# Fitting a minibinder to the CBM2 domain of endoglucanase B

Let's begin with the surface our binder covers: a face of strands and loops, bearing exposed tryptophans, on the CBM2 domain of endoglucanase B from Cellulomonas fimi. None of these binders has been made or tested, so structures and binding effects alike are predictions.

Here is the target: PVTSTPSCTVVYSTNSWNVGFTGSVKITNTGTTPLTWTLGFAFPSGQQVTQGWSATWSQTGTTVTATGLSWNATLQPGQSTDIGFNGSHPGTNTNPASFTVNGEVCG

And here is our starting minibinder, 86 residues in three helices: SFYPNFLARLKARGNPSPRELQREIDILERGIREQQRALAGLADAAADRPKNAPEIEKSIWTVSQIIKQHDAQLQEVKAELAALLQ

In silico complex, binder last:
Amino acid sequence: PVTSTPSCTVVYSTNSWNVGFTGSVKITNTGTTPLTWTLGFAFPSGQQVTQGWSATWSQTGTTVTATGLSWNATLQPGQSTDIGFNGSHPGTNTNPASFTVNGEVCG
Amino acid sequence: SFYPNFLARLKARGNPSPRELQREIDILERGIREQQRALAGLADAAADRPKNAPEIEKSIWTVSQIIKQHDAQLQEVKAELAALLQ
Repeated sequence: PVTSTPSCTVVYSTNSWNVGFTGSVKITNTGTTPLTWTLGFAFPSGQQVTQGWSATWSQTGTTVTATGLSWNATLQPGQSTDIGFNGSHPGTNTNPASFTVNGEVCG
Repeated sequence: SFYPNFLARLKARGNPSPRELQREIDILERGIREQQRALAGLADAAADRPKNAPEIEKSIWTVSQIIKQHDAQLQEVKAELAALLQ
């Protein structure tokens, strides 16, 4: 079943308080070719993105998508970009189970 | 204030103790420091990419507004804690 090492990593961290949080996401191209990324993930506990930066952020239901801007949309091998958002949660802020880049799960 | 009702929303989840208010203060202060670091990174990116600076400035604006929002929330919680400790 597993046939390759993922060509990307996503590091996700939050700073969370009772009614809100910020999410910080670092996307790294661990592959050998340029990566023009679309980030995807699902919030499992009712979180909402309210503002975002360094990417175009959108959310439909639980599904969140982010795409790069003119200056960070394409990552050369080994390059990273930092993006982030301000969000809300209903009192529980469980991290997403996994993150995809261009539809493939990253490490 | 730009972000009315933050303390009211916090209180609606139960009247917070001084310990809970201090925890919220600590978390908000950490978040503000993290956002200030994000601004520094965006400023570096704008300096490195002057053709993209107008677009990067939109992200700087957004993070700056979030810092102002969280600082206002922080001041509300600090005032409540001070009132409870009197």

Keep three target landmarks in mind. Trp17, beside Asn18 and Val19, meets all three helices, while Trp53 and Trp71 lie along helix 3. Every swap is in the binder, and each mutant is compared with its parent, the best design so far.

## Phe6Trp/Glu24Thr

Phe6, in helix 1, rests on target Trp17 and Val19, while Glu24, in helix 2, hydrogen-bonds to the backbone of target Asn18. Enlarging one and shortening the other probably weakens predicted binding, so we keep the parent. Trp6 gains a backbone hydrogen bond to Asn18 but leaves Val19, and Thr24 seems too short to replace glutamate's bond.

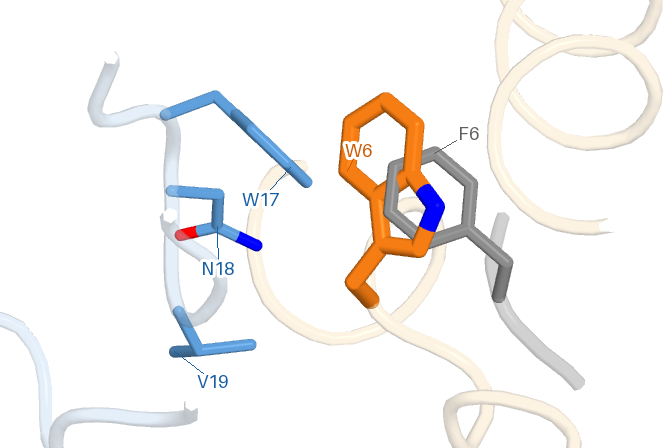
Phe6Trp beside target Trp17, Asn18 and Val19, with the old side chain gray, the new one orange and the target blue. Throughout, dashed lines are the polar contacts of just the one model drawn; the discussion ignores those that don't recur across predictions.

## Pro16Arg/Ile27Glu/Ser59Thr/Ile66Asn

Loop residue Pro16 has no lasting contact. Ile27 covers target Trp17, Ser59 bonds to the backbone of target Ser54, and Ile66 lies against target Gln51, Trp53 and Asn86. These swaps are predicted to weaken binding. No reliable pose emerges, so we can only suspect that making both isoleucines polar removes useful packing.

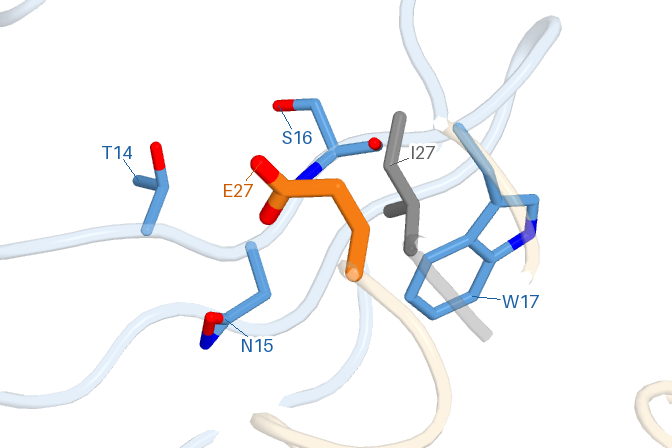
Ile27Glu with target Thr14, Asn15, Ser16 and Trp17.

## Ser1Asn/Leu10Phe/Glu34Arg/Asn52Asp

Ser1 is free of the target, Leu10 touches its Asn18, and Glu34 grazes its Asn15. Asn52, in helix 3, bonds to target Ser70 and leans on Trp71.

This mutant is predicted to strengthen binding greatly, and becomes the parent. Phe10 and Asp52 keep the same partners, Arg34 brushes the strands, and binder Gln73 gains a hydrogen bond to target Trp17. Such modest changes hardly explain the gain; redistributed charge may contribute.

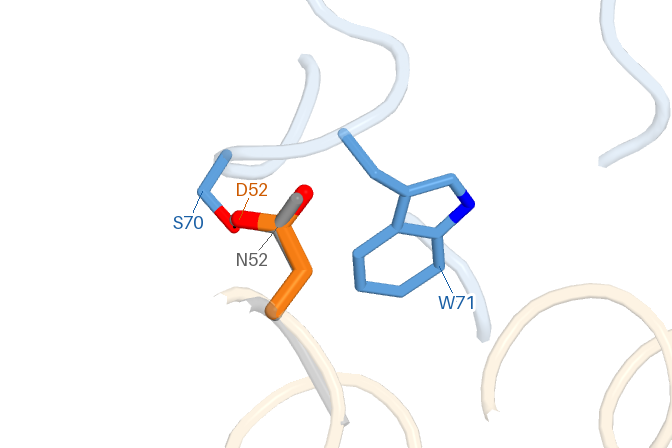
Asn52Asp with target Ser70 and Trp71.

## Phe6Gln/Ala45Leu

Now we remove the Phe6 ring from target Trp17 and Val19, and enlarge Ala45, which has no partner. Predicted binding is essentially unchanged, and the parent stays. Leu45 reaches target Trp71, but binder Arg49 loses that ring, and Gln6 keeps only Val19. Gains and losses may cancel.

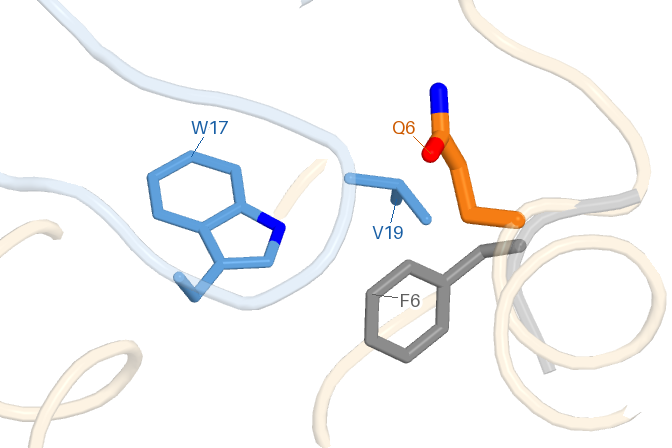
Phe6Gln with target Trp17 and Val19.

## Arg9Glu/Ile27Gln/Ile56Leu/Ser59Glu

In order, the old residues touch target Val19, Trp17, Trp71 and Trp53. Replacing them is predicted to weaken binding. The binder settles differently, with none of the new side chains in steady contact. Perhaps glutamate is too large for serine's place, or glutamine too polar for isoleucine's.

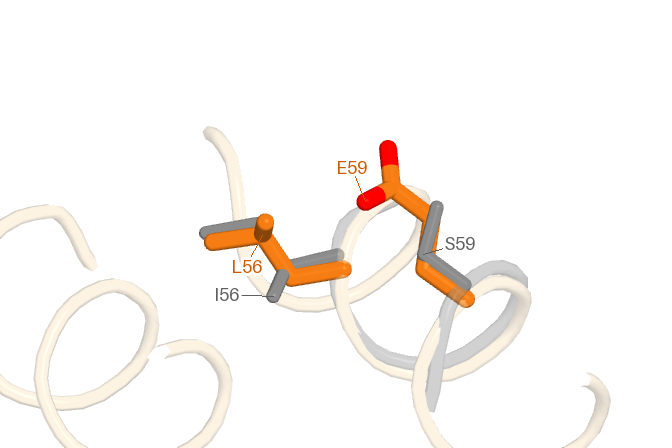
Ser59Glu and Ile56Leu, with the old binder laid onto the new pose.

## Ile27Leu/Leu28Phe/Glu55Met/Ser59Leu

Ile27 and Leu28 sit on target Trp17, while Glu55 and Ser59 hydrogen-bond to target Ser70 and Ser54, respectively. With these hydrophobic replacements, binding is predicted to weaken sharply. Again the pose changes, and all four positions disengage. Methionine and leucine cannot supply those side-chain hydrogen bonds, which may help align helix 3.

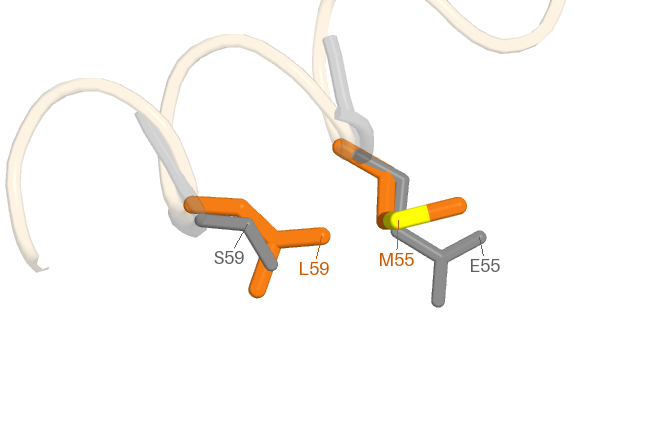
Glu55Met and Ser59Leu, with the old binder superposed on the new pose.

## Arg34Asn/Gln35Phe/Asp52Leu

Arg34 skims the strands around target Asn15, Gln35 touches target Trp53, and Asp52 bonds to target Ser70. The swaps are predicted to weaken binding severely. Phe35 meets target Thr22 and Trp53, and Asn34 makes no lasting contact. Leu52 still touches Ser70 but has neither the hydrogen bond nor the charge, a plausible cost.

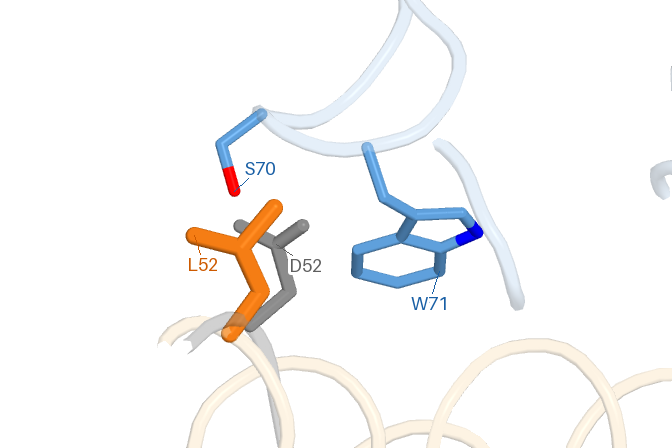
Asp52Leu with target Ser70 and Trp71.

## Glu24Tyr/Arg34Gln

Glu24 lies against target Trp17 and bonds to Asn18's backbone; Arg34 has only its glancing contacts. Here the prediction is much weaker binding. Gln34 gains a hydrogen bond to target Asn15, but Tyr24 keeps only Trp17, and binder Arg13 also loses its bond to Asn18. Both replacements of Glu24 thus hint that it helps secure this target loop.

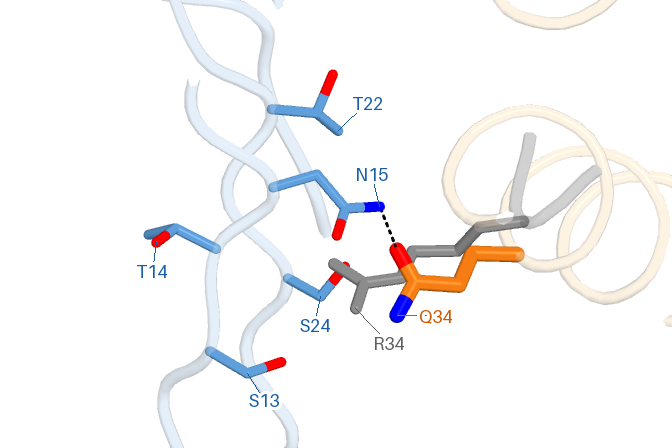
Arg34Gln with target Ser13, Thr14, Asn15, Thr22 and Ser24.

## Arg9Glu/Gly31Asn

Arg9 leans on target Val19, and Gly31, in helix 2, just reaches target Asn15. This pair is predicted to weaken binding. Glu9 keeps Val19, and Asn31 adds packing and a hydrogen bond to target Thr22. However, binder Ile27 and Gln73 lose hydrogen bonds, so the new contacts may come at the expense of old ones.

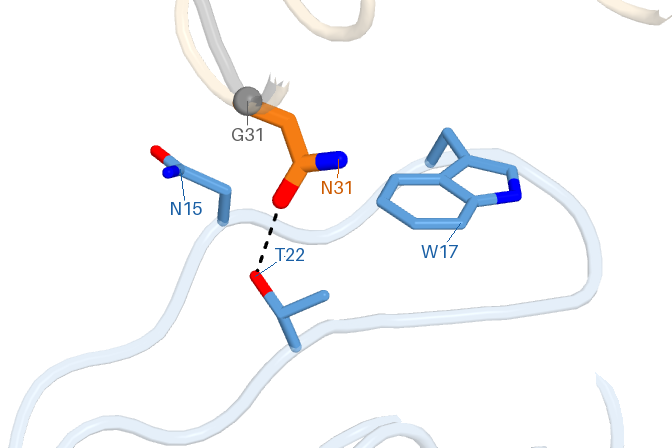
Gly31Asn with target Asn15, Trp17 and Thr22.

## Ile27Met/Arg30Phe/Gly31Asn/Gln35Ser

Along helix 2, Ile27 covers target Trp17, Arg30 and Gly31 graze target Asn15, and Gln35 meets target Trp53. Predicted binding holds about level, so the parent remains. Met27 loosens and Ser35 lets go, but Phe30 settles on Asn15 and Asn31 again bonds to target Thr22, possibly compensating.

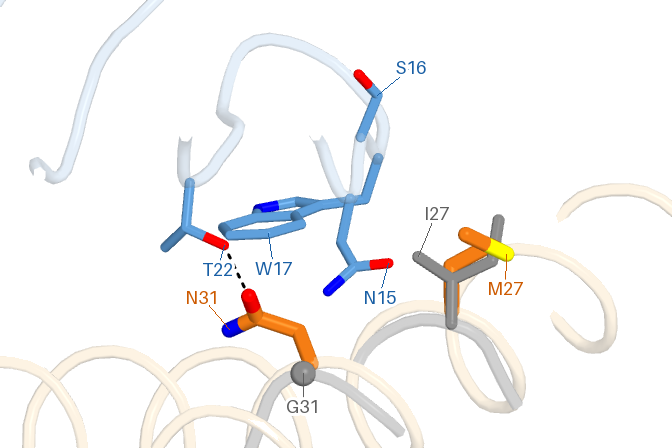
Ile27Met and Gly31Asn with target Asn15, Ser16, Trp17 and Thr22.

## Arg9Leu/His70Tyr

Arg9 touches target Val19; His70, in helix 3, rests on target Trp17 and bonds to Asn86. Swapping both is predicted to weaken binding greatly. Yet those contacts survive, and Tyr70 adds a bond to target Thr22. The larger ring may shift the binder, whose Arg13 loses contacts with target Asn18 and Pro90, though we cannot separate the swaps.

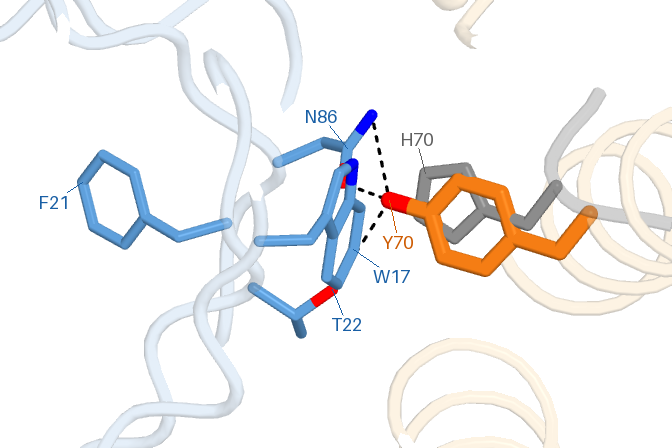
His70Tyr with target Trp17, Phe21, Thr22 and Asn86.

## Ala45Leu/Gln69Met/Gln73Tyr

Ala45, in helix 2, has no partner, while Gln69 and Gln73, in helix 3, hydrogen-bond to target Asn86 and Trp17, respectively.

Together these swaps are predicted to strengthen binding, and we carry them forward. Leu45 reaches target Trp71, Tyr73 lies against Trp17, and Met69 only grazes the surface. Covering the exposed rings plausibly outweighs the lost hydrogen bonds, for which water would compete anyway.

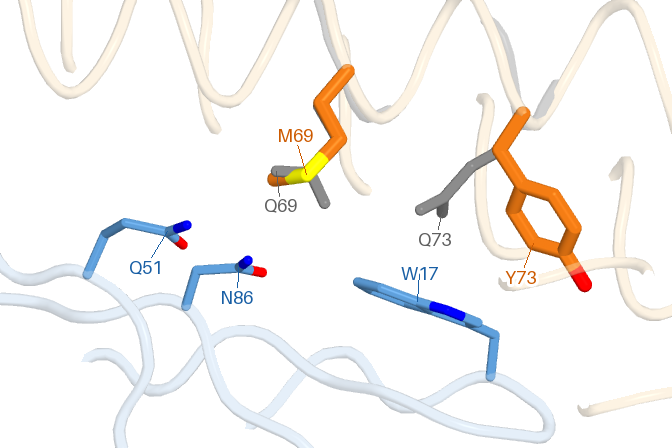
Gln69Met and Gln73Tyr with target Trp17, Gln51 and Asn86.

## Phe10Met/Arg13Leu/Gln35Tyr/Asp52Asn

Arg13 bonds to the target backbone at Asn18, His89 and Pro90. Phe10 touches target Asn18, Gln35 target Trp53, and Asp52 target Ser70 and Trp71. Binding is predicted to weaken dramatically. Met10, Tyr35 and Asn52 retain their partners, but Leu13 cannot make arginine's hydrogen bonds. That is the obvious suspect, although losing Asp52's charge may also matter.

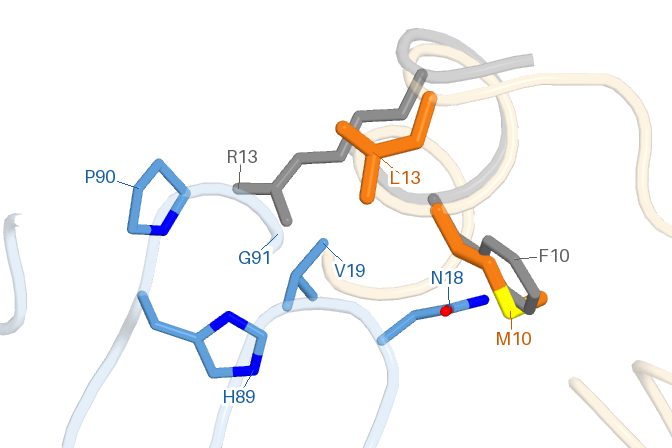
Arg13Leu and Phe10Met with target Asn18, Val19, His89, Pro90 and Gly91.

## Phe6Gln/Arg34Gln/Ile66His

Phe6 covers target Trp17 and Val19, Arg34 brushes the strands, and Ile66 touches target Trp53 and Asn86. The swaps leave predicted binding much the same, and are not kept. Gln6 bonds to Trp17, and His66 preserves the packing while bonding to target Gln51 and Asn86. Losses elsewhere, including binder Gln35's contact with Trp53, may offset this.

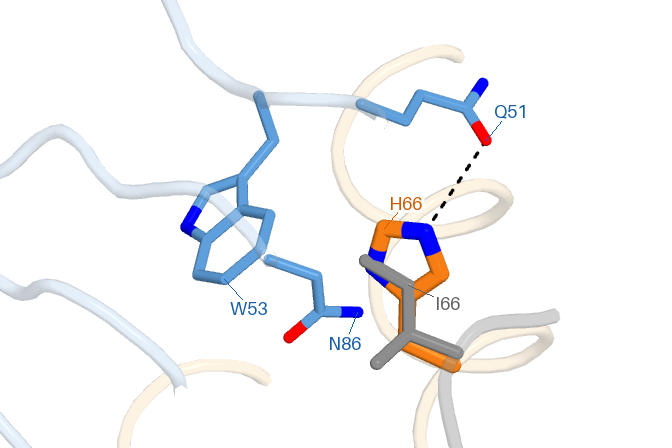
Ile66His with target Gln51, Trp53 and Asn86.

## Phe10Leu/Ala40Arg/Arg49Asn/Ala83Arg

Phe10 meets target Asn18, loop residue Arg49 leans on target Trp71, and neither alanine engages the target. We see no appreciable change in predicted binding, so the parent stands. Leu10 keeps Asn18, while Asn49 and the new arginines have no steady partners. Apparently neither the Phe10 ring nor Arg49 is essential here.

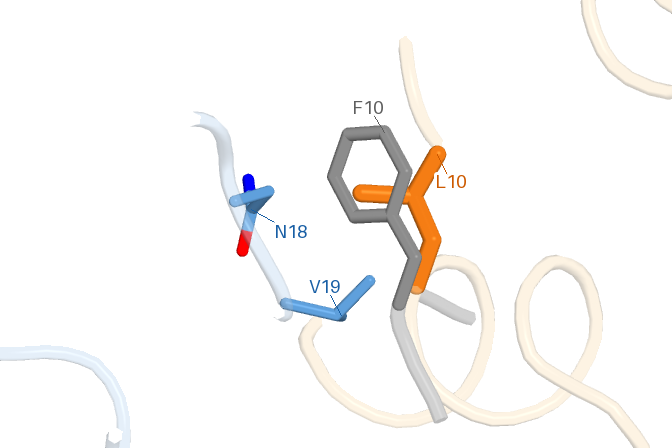
Phe10Leu with target Asn18 and Val19.

## Phe6Gln/Arg9Ile

Both old residues touch target Val19 from helix 1, and Phe6 also meets Trp17. This pair is predicted to strengthen binding slightly, giving us a new parent. Both replacements keep Val19, Gln6 bonds to Trp17, and binder Tyr3 gains target Thr50 and Ser88. Those additions may help, but Phe6Gln also appears in neutral mutants, so we cannot credit it alone.

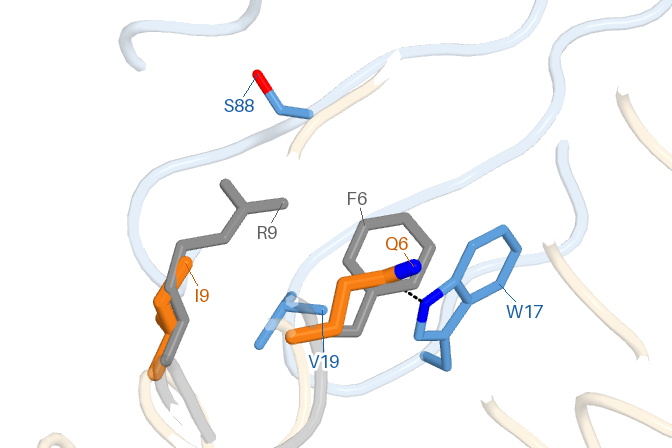
Phe6Gln and Arg9Ile with target Trp17, Val19 and Ser88.

## Arg34Leu/Gln35Asn/Ile56Leu

Arg34 skims the surface around target Asn15, while Gln35 and Ile56 rest on target Trp53 and Trp71, respectively. Predicted binding scarcely moves, and we retain the parent. Leu34 sits against Asn15, Asn35 only brushes Trp53, and Leu56 keeps Trp71. This suggests that position 34 does not need a positive charge.

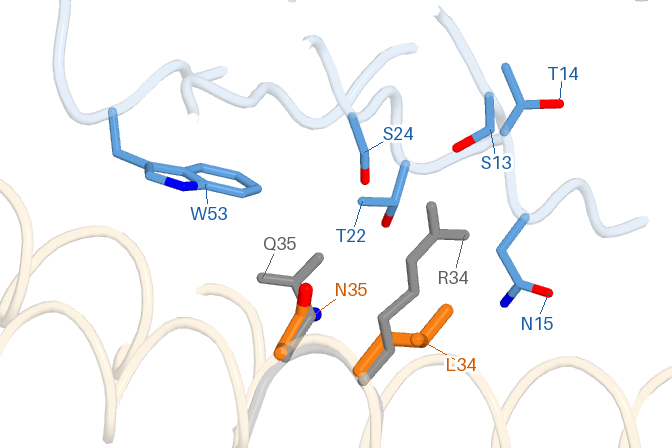
Arg34Leu and Gln35Asn with target residues including Asn15, Thr22 and Trp53.

## Ile9Tyr/Leu28Glu/Arg49Trp

The old residues touch target Val19, Trp17 and Trp71, in that order. These swaps are predicted to weaken binding by a wide margin. The pose is too uncertain for us to read contacts, but burying a carboxylate where leucine covers Trp17 could be costly, as could crowding from the new rings.

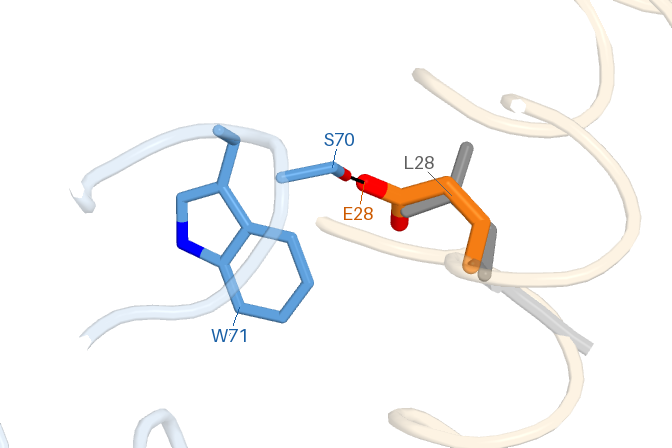
Leu28Glu with target Ser70 and Trp71, the old binder laid onto the new pose.

## What this target wants

The best design overall is the Phe6Gln/Arg9Ile mutant, which also carries Ser1Asn/Leu10Phe/Glu34Arg/Asn52Asp and Ala45Leu/Gln69Met/Gln73Tyr. Its modelled interface is confident, and it is predicted to bind far more strongly than the start.

Here is its sequence: NFYPNQLAIFKARGNPSPRELQREIDILERGIRRQQRALAGLADLAADRPKDAPEIEKSIWTVSQIIKMHDAYLQEVKAELAALLQ

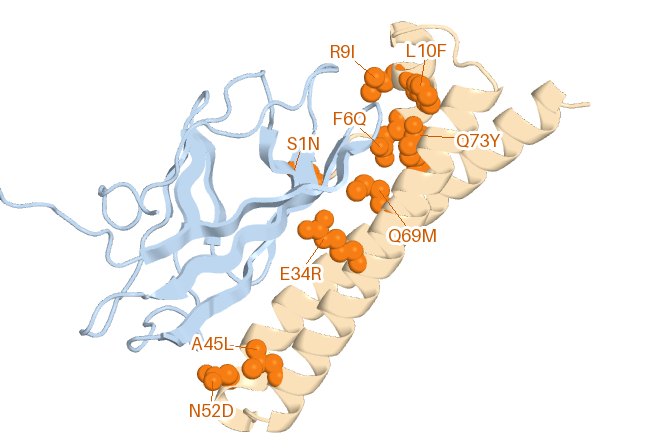
The final complex, with the target pale blue, the binder pale orange and side chains that differ from the start as orange spheres.

So what should we take away? Since the swaps come in groups, lessons about single positions are inferences. First, the predictions favor covering the target's tryptophans, mostly with aliphatic or aromatic side chains. Binder Ile27, Leu28, His70 and Tyr73 surround Trp17; Val63 and Ile66 cover Trp53; and Leu45 and Ile56 meet Trp71.

Second, they favor well-placed polar groups around that packing. Binder Arg13 and Glu24 hold the target's loop backbone, Asp52 and Glu55 bond to its Ser70, and little Ser59 reaches its Ser54 backbone.

Binder positions 10 and 34 look more forgiving. What the predictions discourage is trading those polar anchors for hydrophobic residues, putting acids at positions 27 or 28, or enlarging His70. And an added contact is worth judging alongside whatever the rest of the interface gives up.